The target is a bacterial CBS domain-containing protein, and the sequence used here may represent a single domain: MKLASLVGGTATVIGTEATLADASEALVHDGVGSLGVISDRTLVGIITERDLVRAMAEGADPEVALVTDWMADAPDTFSPDVDVDEAARWLLEVGYRHMPVMAEGELLGIVSIRDILWAILGNAESG

Its site combines an exposed strand edge with neighbouring loops, strands and helices. Against it sits a 90-residue minibinder, which starts as: GIESRRVPALGDENGWYAILRADPDDPLTYTVTLYDADDNELASGEMELSKKLDEFDPDEPSYYTFYHFDKETGTEKATAFNPADPIEDQ

Co-folded model of the target and the binder:
Amino acid sequence: MKLASLVGGTATVIGTEATLADASEALVHDGVGSLGVISDRTLVGIITERDLVRAMAEGADPEVALVTDWMADAPDTFSPDVDVDEAARWLLEVGYRHMPVMAEGELLGIVSIRDILWAILGNAESG
Amino acid sequence: GIESRRVPALGDENGWYAILRADPDDPLTYTVTLYDADDNELASGEMELSKKLDEFDPDEPSYYTFYHFDKETGTEKATAFNPADPIEDQ
């Protein structure tokens, strides 16, 4: 199975002007662990629950601090042609839980290690 | 020629799909309308694609990302599709 089949056709995104509070609301509202940060239809970073926890631990004010100050900018990405098993090995090796899937500048989705685990274990029919 | 095409939203078993309708006055400009599996319209907007519908090659996937607001969640979404991968009419 390739990542193109897994990414669900959707990713939650947020603008570069967003605060950490805005990001927290979006994460909770959509039930996701990460957001794509977009400027002018270009992915400029990803912001995750882990980033928010780190910001909190460092004393950031969520009503003022911007996602661009705490996000992973220039993130590593997968091609949609990458196999799910290979992506799983890569994520485990580098310790990431989320990674964008990109093709020619287009954001196809953000895959999580949990999404990959569901795909590998065949639990996609629980719904 | 081909004026519209139904394609699945990229991904798993959600059953979302898009209808791509080329503008007859500018055939690289499309109206994209996104639907859920129950045929409810989720969003609609215009996109510029790089080819006319009949020029997309199934052996060379072309991905495009439609950015839209999801009224149910109050969040912005990025939904991708491949115009070369039509859903067959049956």
């Amino acid at each position: 199975m390739k990542l193109a089949s897994l990414v669900g056709g959707t990713a939650t995104v947020i603008g570069t002007e967003a605060t950490l509070a805005d990001a927290s609301e979006a994460l909770v509202h959509d039930g996701v662990g990460s957001l794509g940060v977009i400027s002018d239809r270009t992915l400029v970073g990803i912001i995750t629950e882990r980033d928010l926890v780190r910001a909190m631990a460092e004393g950031a004010d969520p009503e003022v601090a911007l996602v661009t100050d705490w996000m992973a900018d220039a993130p590593d990405t997968f091609s949609p042609d990458v196999d799910v098993d290979e992506a799983a090995r890569w994520l485990l090796e580098v310790g990431y839980r989320h990674m964008p899937v990109m093709a020619e500048g287009e954001l196809l989705g953000i895959v999580s290690i949990r999404d990959i685990l569901w795909a590998i274990l065949g639990n996609a029919e629980s719904g | 020629g081909i004026e519209s095409r139904r394609v699945p939203a990229l991904g798993d078993e959600n059953g979302w799909y898009a209808i791509l309708r080329a503008d007859p006055d500018d055939p690289l400009t499309y109206t994209v309308t996104l639907y859920d599996a129950d045929d409810n319209e989720l969003a609609s907007g215009e996109m510029e694609l790089s080819k006319k519908l009949d020029e997309f090659d199934p052996d060379e996937p072309s991905y495009y990302t439609f950015y839209h607001f999801d009224k149910e969640t109050g969040t912005e979404k990025a939904t991708a599709f491949n115009p070369a991968d039509p859903i067959e009419d049956q």

Target A11 to V13 form the strand edge, I38, L107 and L108 offer nonpolar surface, and D30 and E106 supply acidic groups. All structures here are computed, and each verdict reflects a prediction about the interface rather than a measured affinity. Substitutions are made in the working design, the best binder so far.

The first design combines Y63->G, T73->N and T75->R. Binder Y63 rests against target P80, A103 and L108, both threonines hydrogen-bond to target D30, and T75 also meets target T12 and A26. The combination is predicted to be severely damaging. No reliable pose emerges, so lost aromatic packing and crowding by arginine are only possible explanations.

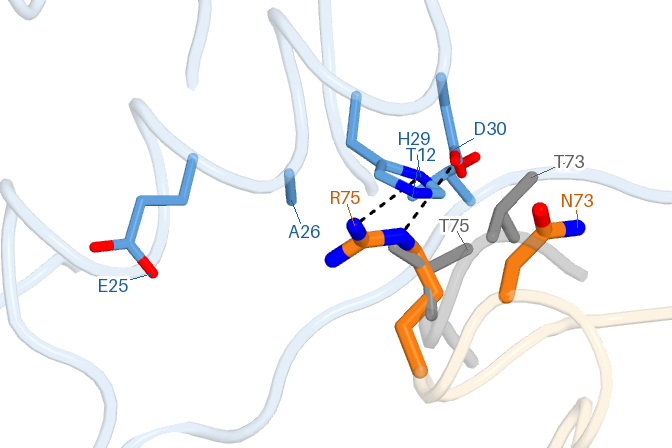
T75->R and T73->N are shown near target T12, A26, H29 and D30, with old side chains gray, new ones orange and target residues blue. The close-ups each come from a single predicted structure, whose polar contacts are dashed; the description keeps to bonds found in a majority of the models.

S4->T adds a methyl group in the binder's first strand, where serine has no lasting target contact. It is predicted to be harmless. Threonine also stays clear of the target, and binder T73 loses its packing against target D30 at no apparent cost.

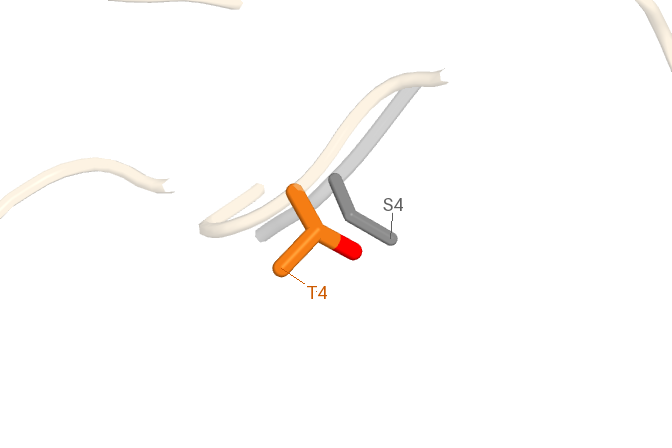
S4->T is shown with no target residue close enough to draw.

T65->N alters a fifth-strand residue that hydrogen-bonds to target E106 through both backbone and side chain, and also to the backbone of target L107. This substitution is predicted to be very harmful. Asparagine keeps the side-chain bonds, but its backbone bond to E106 disappears, and binder L10 parts from target V7. Threonine's branched side chain probably helps hold the strand in position.

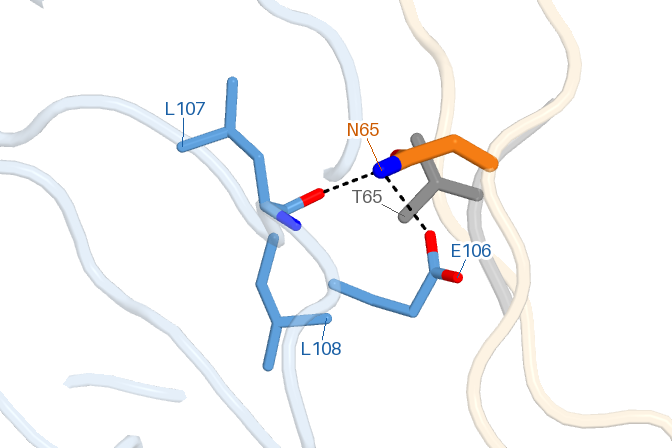
T65->N appears beside target E106, L107 and L108.

D85->E lengthens an acidic loop residue that has no steady partner on the target. The change is predicted to be tolerated, plausibly because glutamate preserves the charge and likewise stays outside the interface.

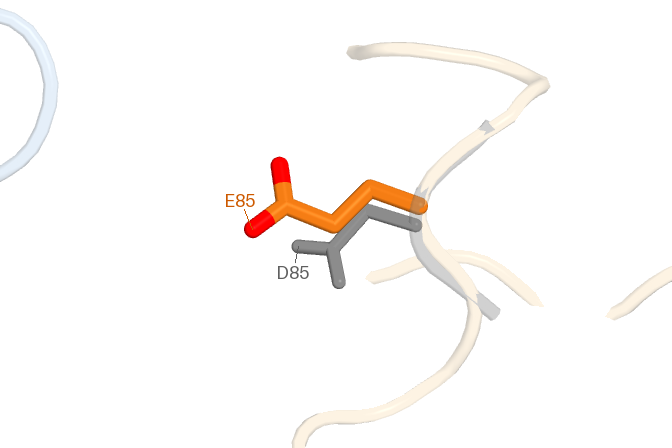
D85->E appears without any nearby target residue.

F69->Y adds a hydroxyl to a fifth-strand ring that does not engage the target. It is predicted to be harmless, and tyrosine finds no partner there either.

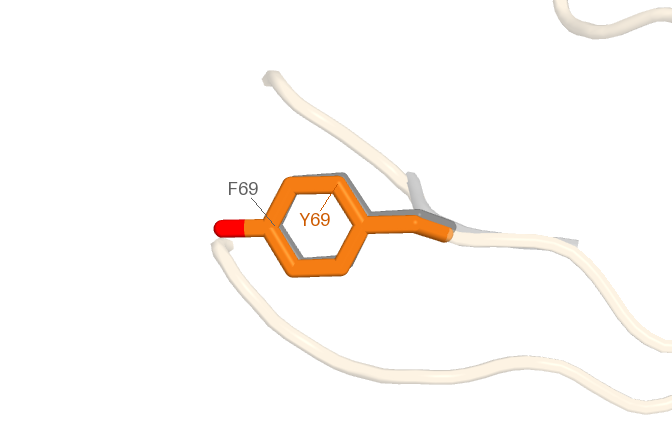
F69->Y is drawn with no target residue in range.

T75->R, A78->V and T79->P all fall in the sixth strand. Binder T75 contacts target T12, A26 and D30, A78 pairs with the backbone of target A11, and T79 grazes target G9 and T10. Together they are predicted to be highly damaging, and the binder cannot be placed with confidence. Proline may disrupt the strand, though either larger neighbour could also interfere.

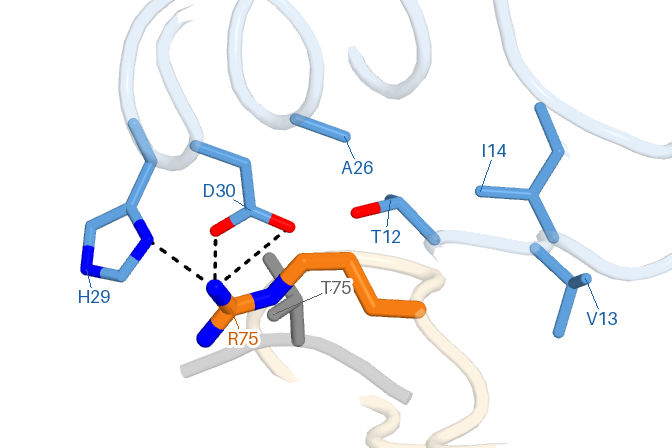
T75->R is shown among target T12, V13, A26, H29 and D30.

Another design joins T75->R and T79->P to K77->G, replacing a lysine that lies against target T12 and forms a salt bridge with target D30. This set is predicted to be very harmful, and its pose is uncertain. Glycine removes the bridging charge and may loosen the strand. Every design lacking a reliable pose so far contains T75->R, which casts suspicion on it without isolating it.

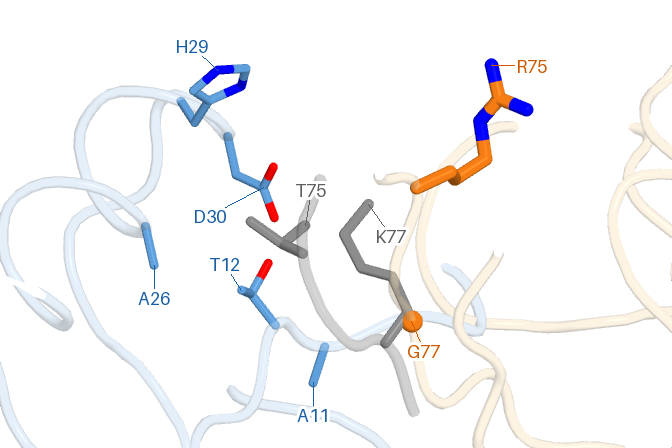
T75->R and K77->G are laid onto the earlier pose, near target A11, T12, A26, H29 and D30.

H68->W enlarges a fifth-strand ring that has no persistent target contact. The substitution is predicted to be helpful and enters the working design. Tryptophan only brushes target T10, while binder L10 loses its backbone bond to target G9 and binder T73 its packing on target D30. These contacts do not explain the gain.

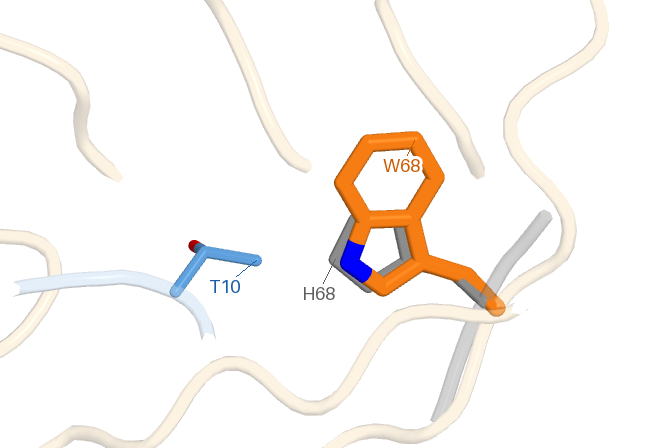
H68->W is shown next to target T10.

Y67->F, E76->V and A80->G come together. Binder Y67 lies against target I38 and R41, E76 touches target V13 and pairs with its backbone, and A80 meets target L108. The trio is predicted to be harmful. Phenylalanine and valine preserve the contacts, with the ring also reaching V13, but glycine scarcely reaches L108 and binder L10 leaves target V7. Thinner nonpolar packing is a plausible cause.

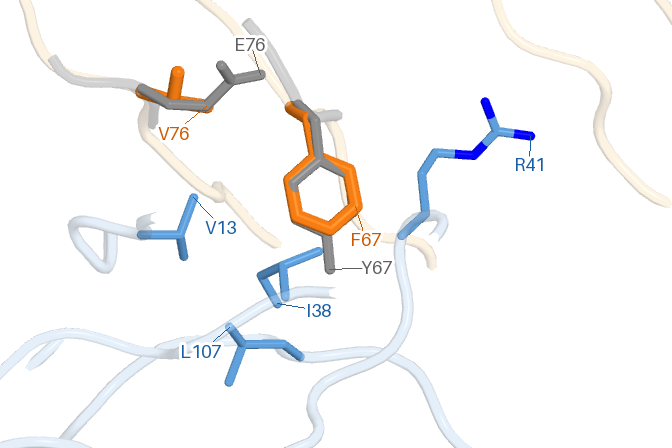
Y67->F and E76->V appear with target V13, I38, R41 and L107.

Y63->D, Y64->F and A78->L change, respectively, the ring covering target P80, A103 and L108, a ring grazing target E106, and the alanine paired with target A11. The result is predicted to be severely damaging. Leucine keeps the backbone bond and adds packing against target A11, V13 and L107, but aspartate retains only L108 and phenylalanine loses E106. Placing a charge on a nonpolar patch may outweigh the added packing.

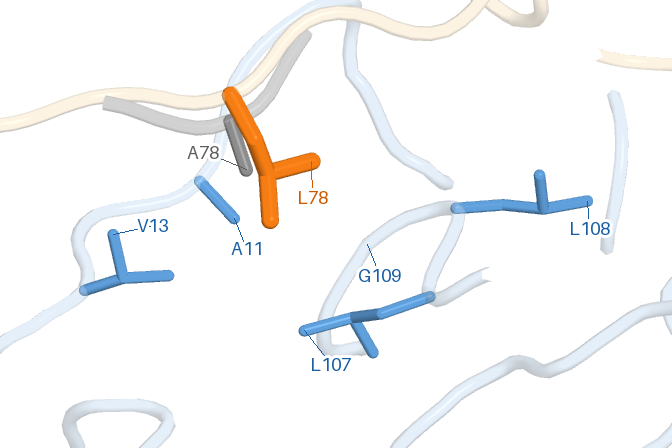
A78->L is drawn among target A11, V13, L107 and L108.

S4->T returns, now alongside binder W68, with serine still apart from the target. It is again predicted to be tolerated, makes no new contact and is not kept.

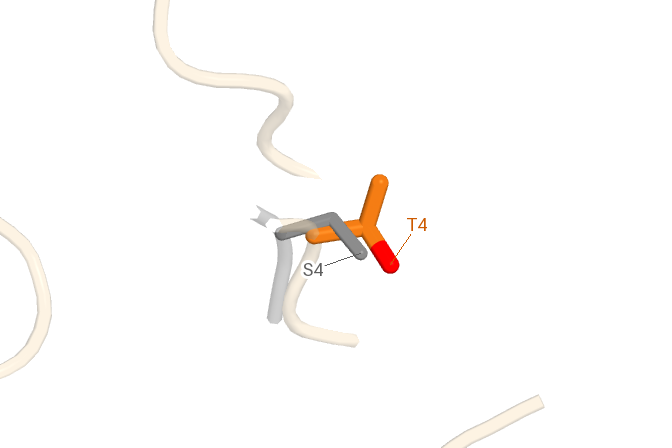
The close-up of S4->T has no target residue within reach.

S4->T is then combined with A18->L in the second strand and E88->D in a loop. None of the original residues holds a target contact. The set is predicted to be advantageous, and all three join the working design. They remain outside the interface, yet binder L10 and G11 gain backbone bonds to target G9 and G8, respectively, and binder T79 bonds to the G9 backbone. An adjustment within the binder's fold may be responsible. S4->T alone changes little, but the individual contributions here are unresolved.

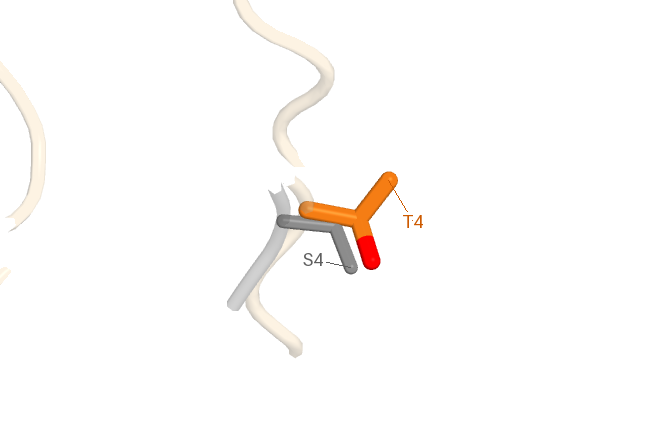
S4->T is pictured with no target residue near enough to include.

K52->E, F69->Y and T79->N alter two positions off the interface and a threonine that hydrogen-bonds to target G9 and T10. This design is predicted to be harmful. Asparagine holds T10 but releases G9, binder L10 also loses its G9 bond, and binder G11 switches from target G8 to G9. The rearranged network may explain the decline, although the charge reversal could contribute.

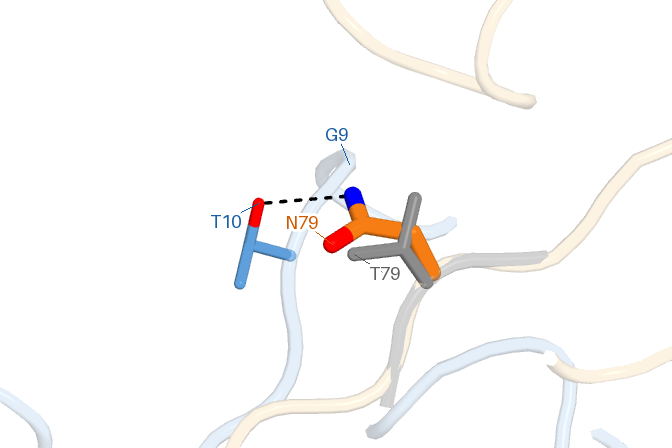
T79->N appears beside target G9 and T10.

D12->R, Y64->H and E76->V replace a loop residue resting on target G9, the ring grazing target E106, and the partner of target V13. They are predicted to be damaging. Arginine pairs with the backbone of target S5 and touches target L6, while histidine and valine preserve the earlier contacts. Binder G11 loses its bond to target G8, suggesting a shifted loop.

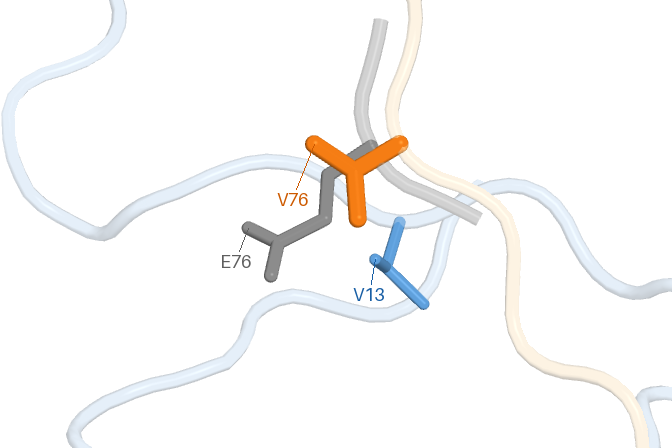
E76->V is shown against target V13.

Y64->H is next made alone, at the tyrosine that skims target E106. By itself it is predicted to be harmful. Histidine touches E106 just as lightly, but the bond between binder G11 and target G8 again disappears. The effect is probably indirect, and it could account for the preceding result.

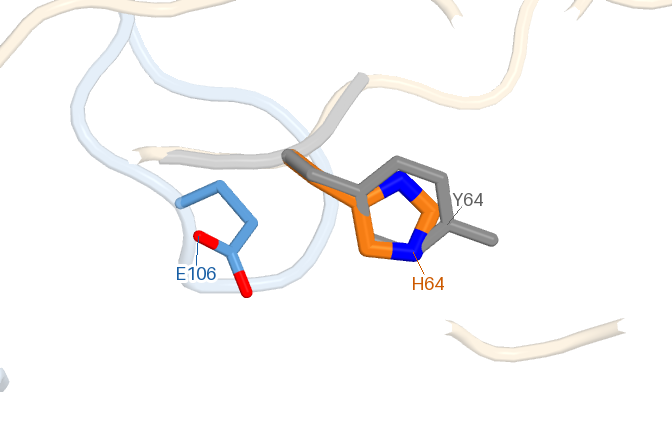
Y64->H is drawn beside target E106.

E76->N, A78->S and A80->V run along the sixth strand, opposite target V13, A11 and L108, respectively. The combination is predicted to be highly damaging. Local contacts survive, and valine adds a backbone bond to target G9, but binder L10, G11 and Y63 lose their respective contacts with target V7, G8 and P80. A reshaped strand face may displace the flanking loops.

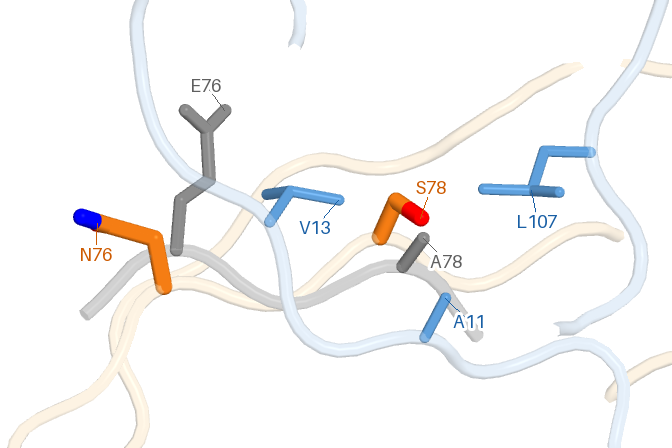
A78->S and E76->N appear with target A11, V13 and L107.

G11->R, W68->F and A80->G affect the glycine bonded to target G8, the ring brushing target T10, and the alanine against target L108. This design is predicted to be very harmful. Phenylalanine settles against T10, but arginine loses the G8 bond and merely grazes target A4 and S5, while the new glycine hardly meets L108. The loop may need glycine's flexibility, and the missing alanine methyl may add to the cost.

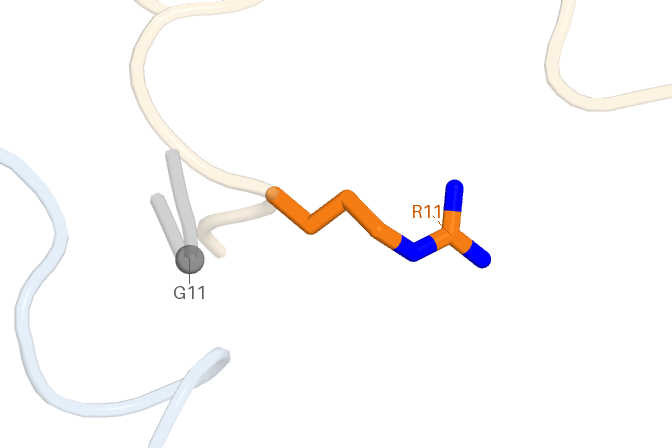
G11->R is shown with the old binder laid onto the new pose and no target residue close enough to draw.

The best design overall carries S4->T, A18->L, H68->W and E88->D, which together are predicted to be strongly advantageous over the start. Its modelled interface is confident, and its sequence is: GIETRRVPALGDENGWYLILRADPDDPLTYTVTLYDADDNELASGEMELSKKLDEFDPDEPSYYTFYWFDKETGTEKATAFNPADPIDDQ

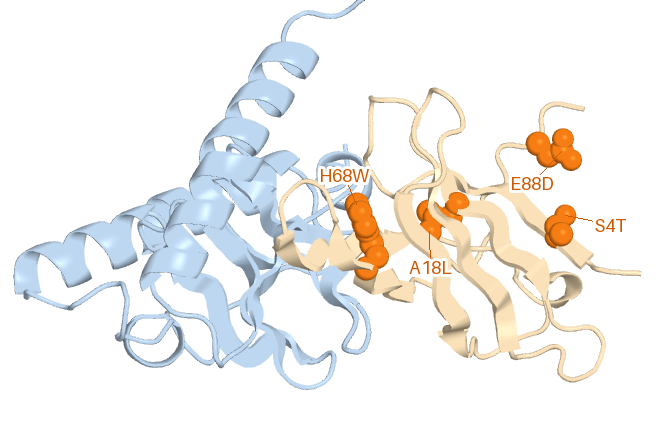
The whole complex shows the target in pale blue and the binder in pale orange, with side chains that differ from the start as orange spheres.

For this target, the predictions favor a binder strand paired with the backbone of target A11 and V13, with compact side chains at binder T75, A78, T79 and A80, and a positive K77 facing target D30. Beside it, they favor aromatic binder Y63 and Y67 over largely nonpolar surface, threonine at binder 65 bonding to target E106 and L107, and a loop in which binder L10 supplies packing and G11 a backbone bond. Tyrosine at binder 64 and tryptophan at 68 are each preferred to histidine despite scant contact, and changes outside the interface can help. The clearest substitutions to avoid are T65->N and Y64->H. Less certainly, because the evidence comes from combinations, the predictions also disfavor losing the ring at binder 63, arginine at 11 or 75, and glycine or proline in the pairing strand.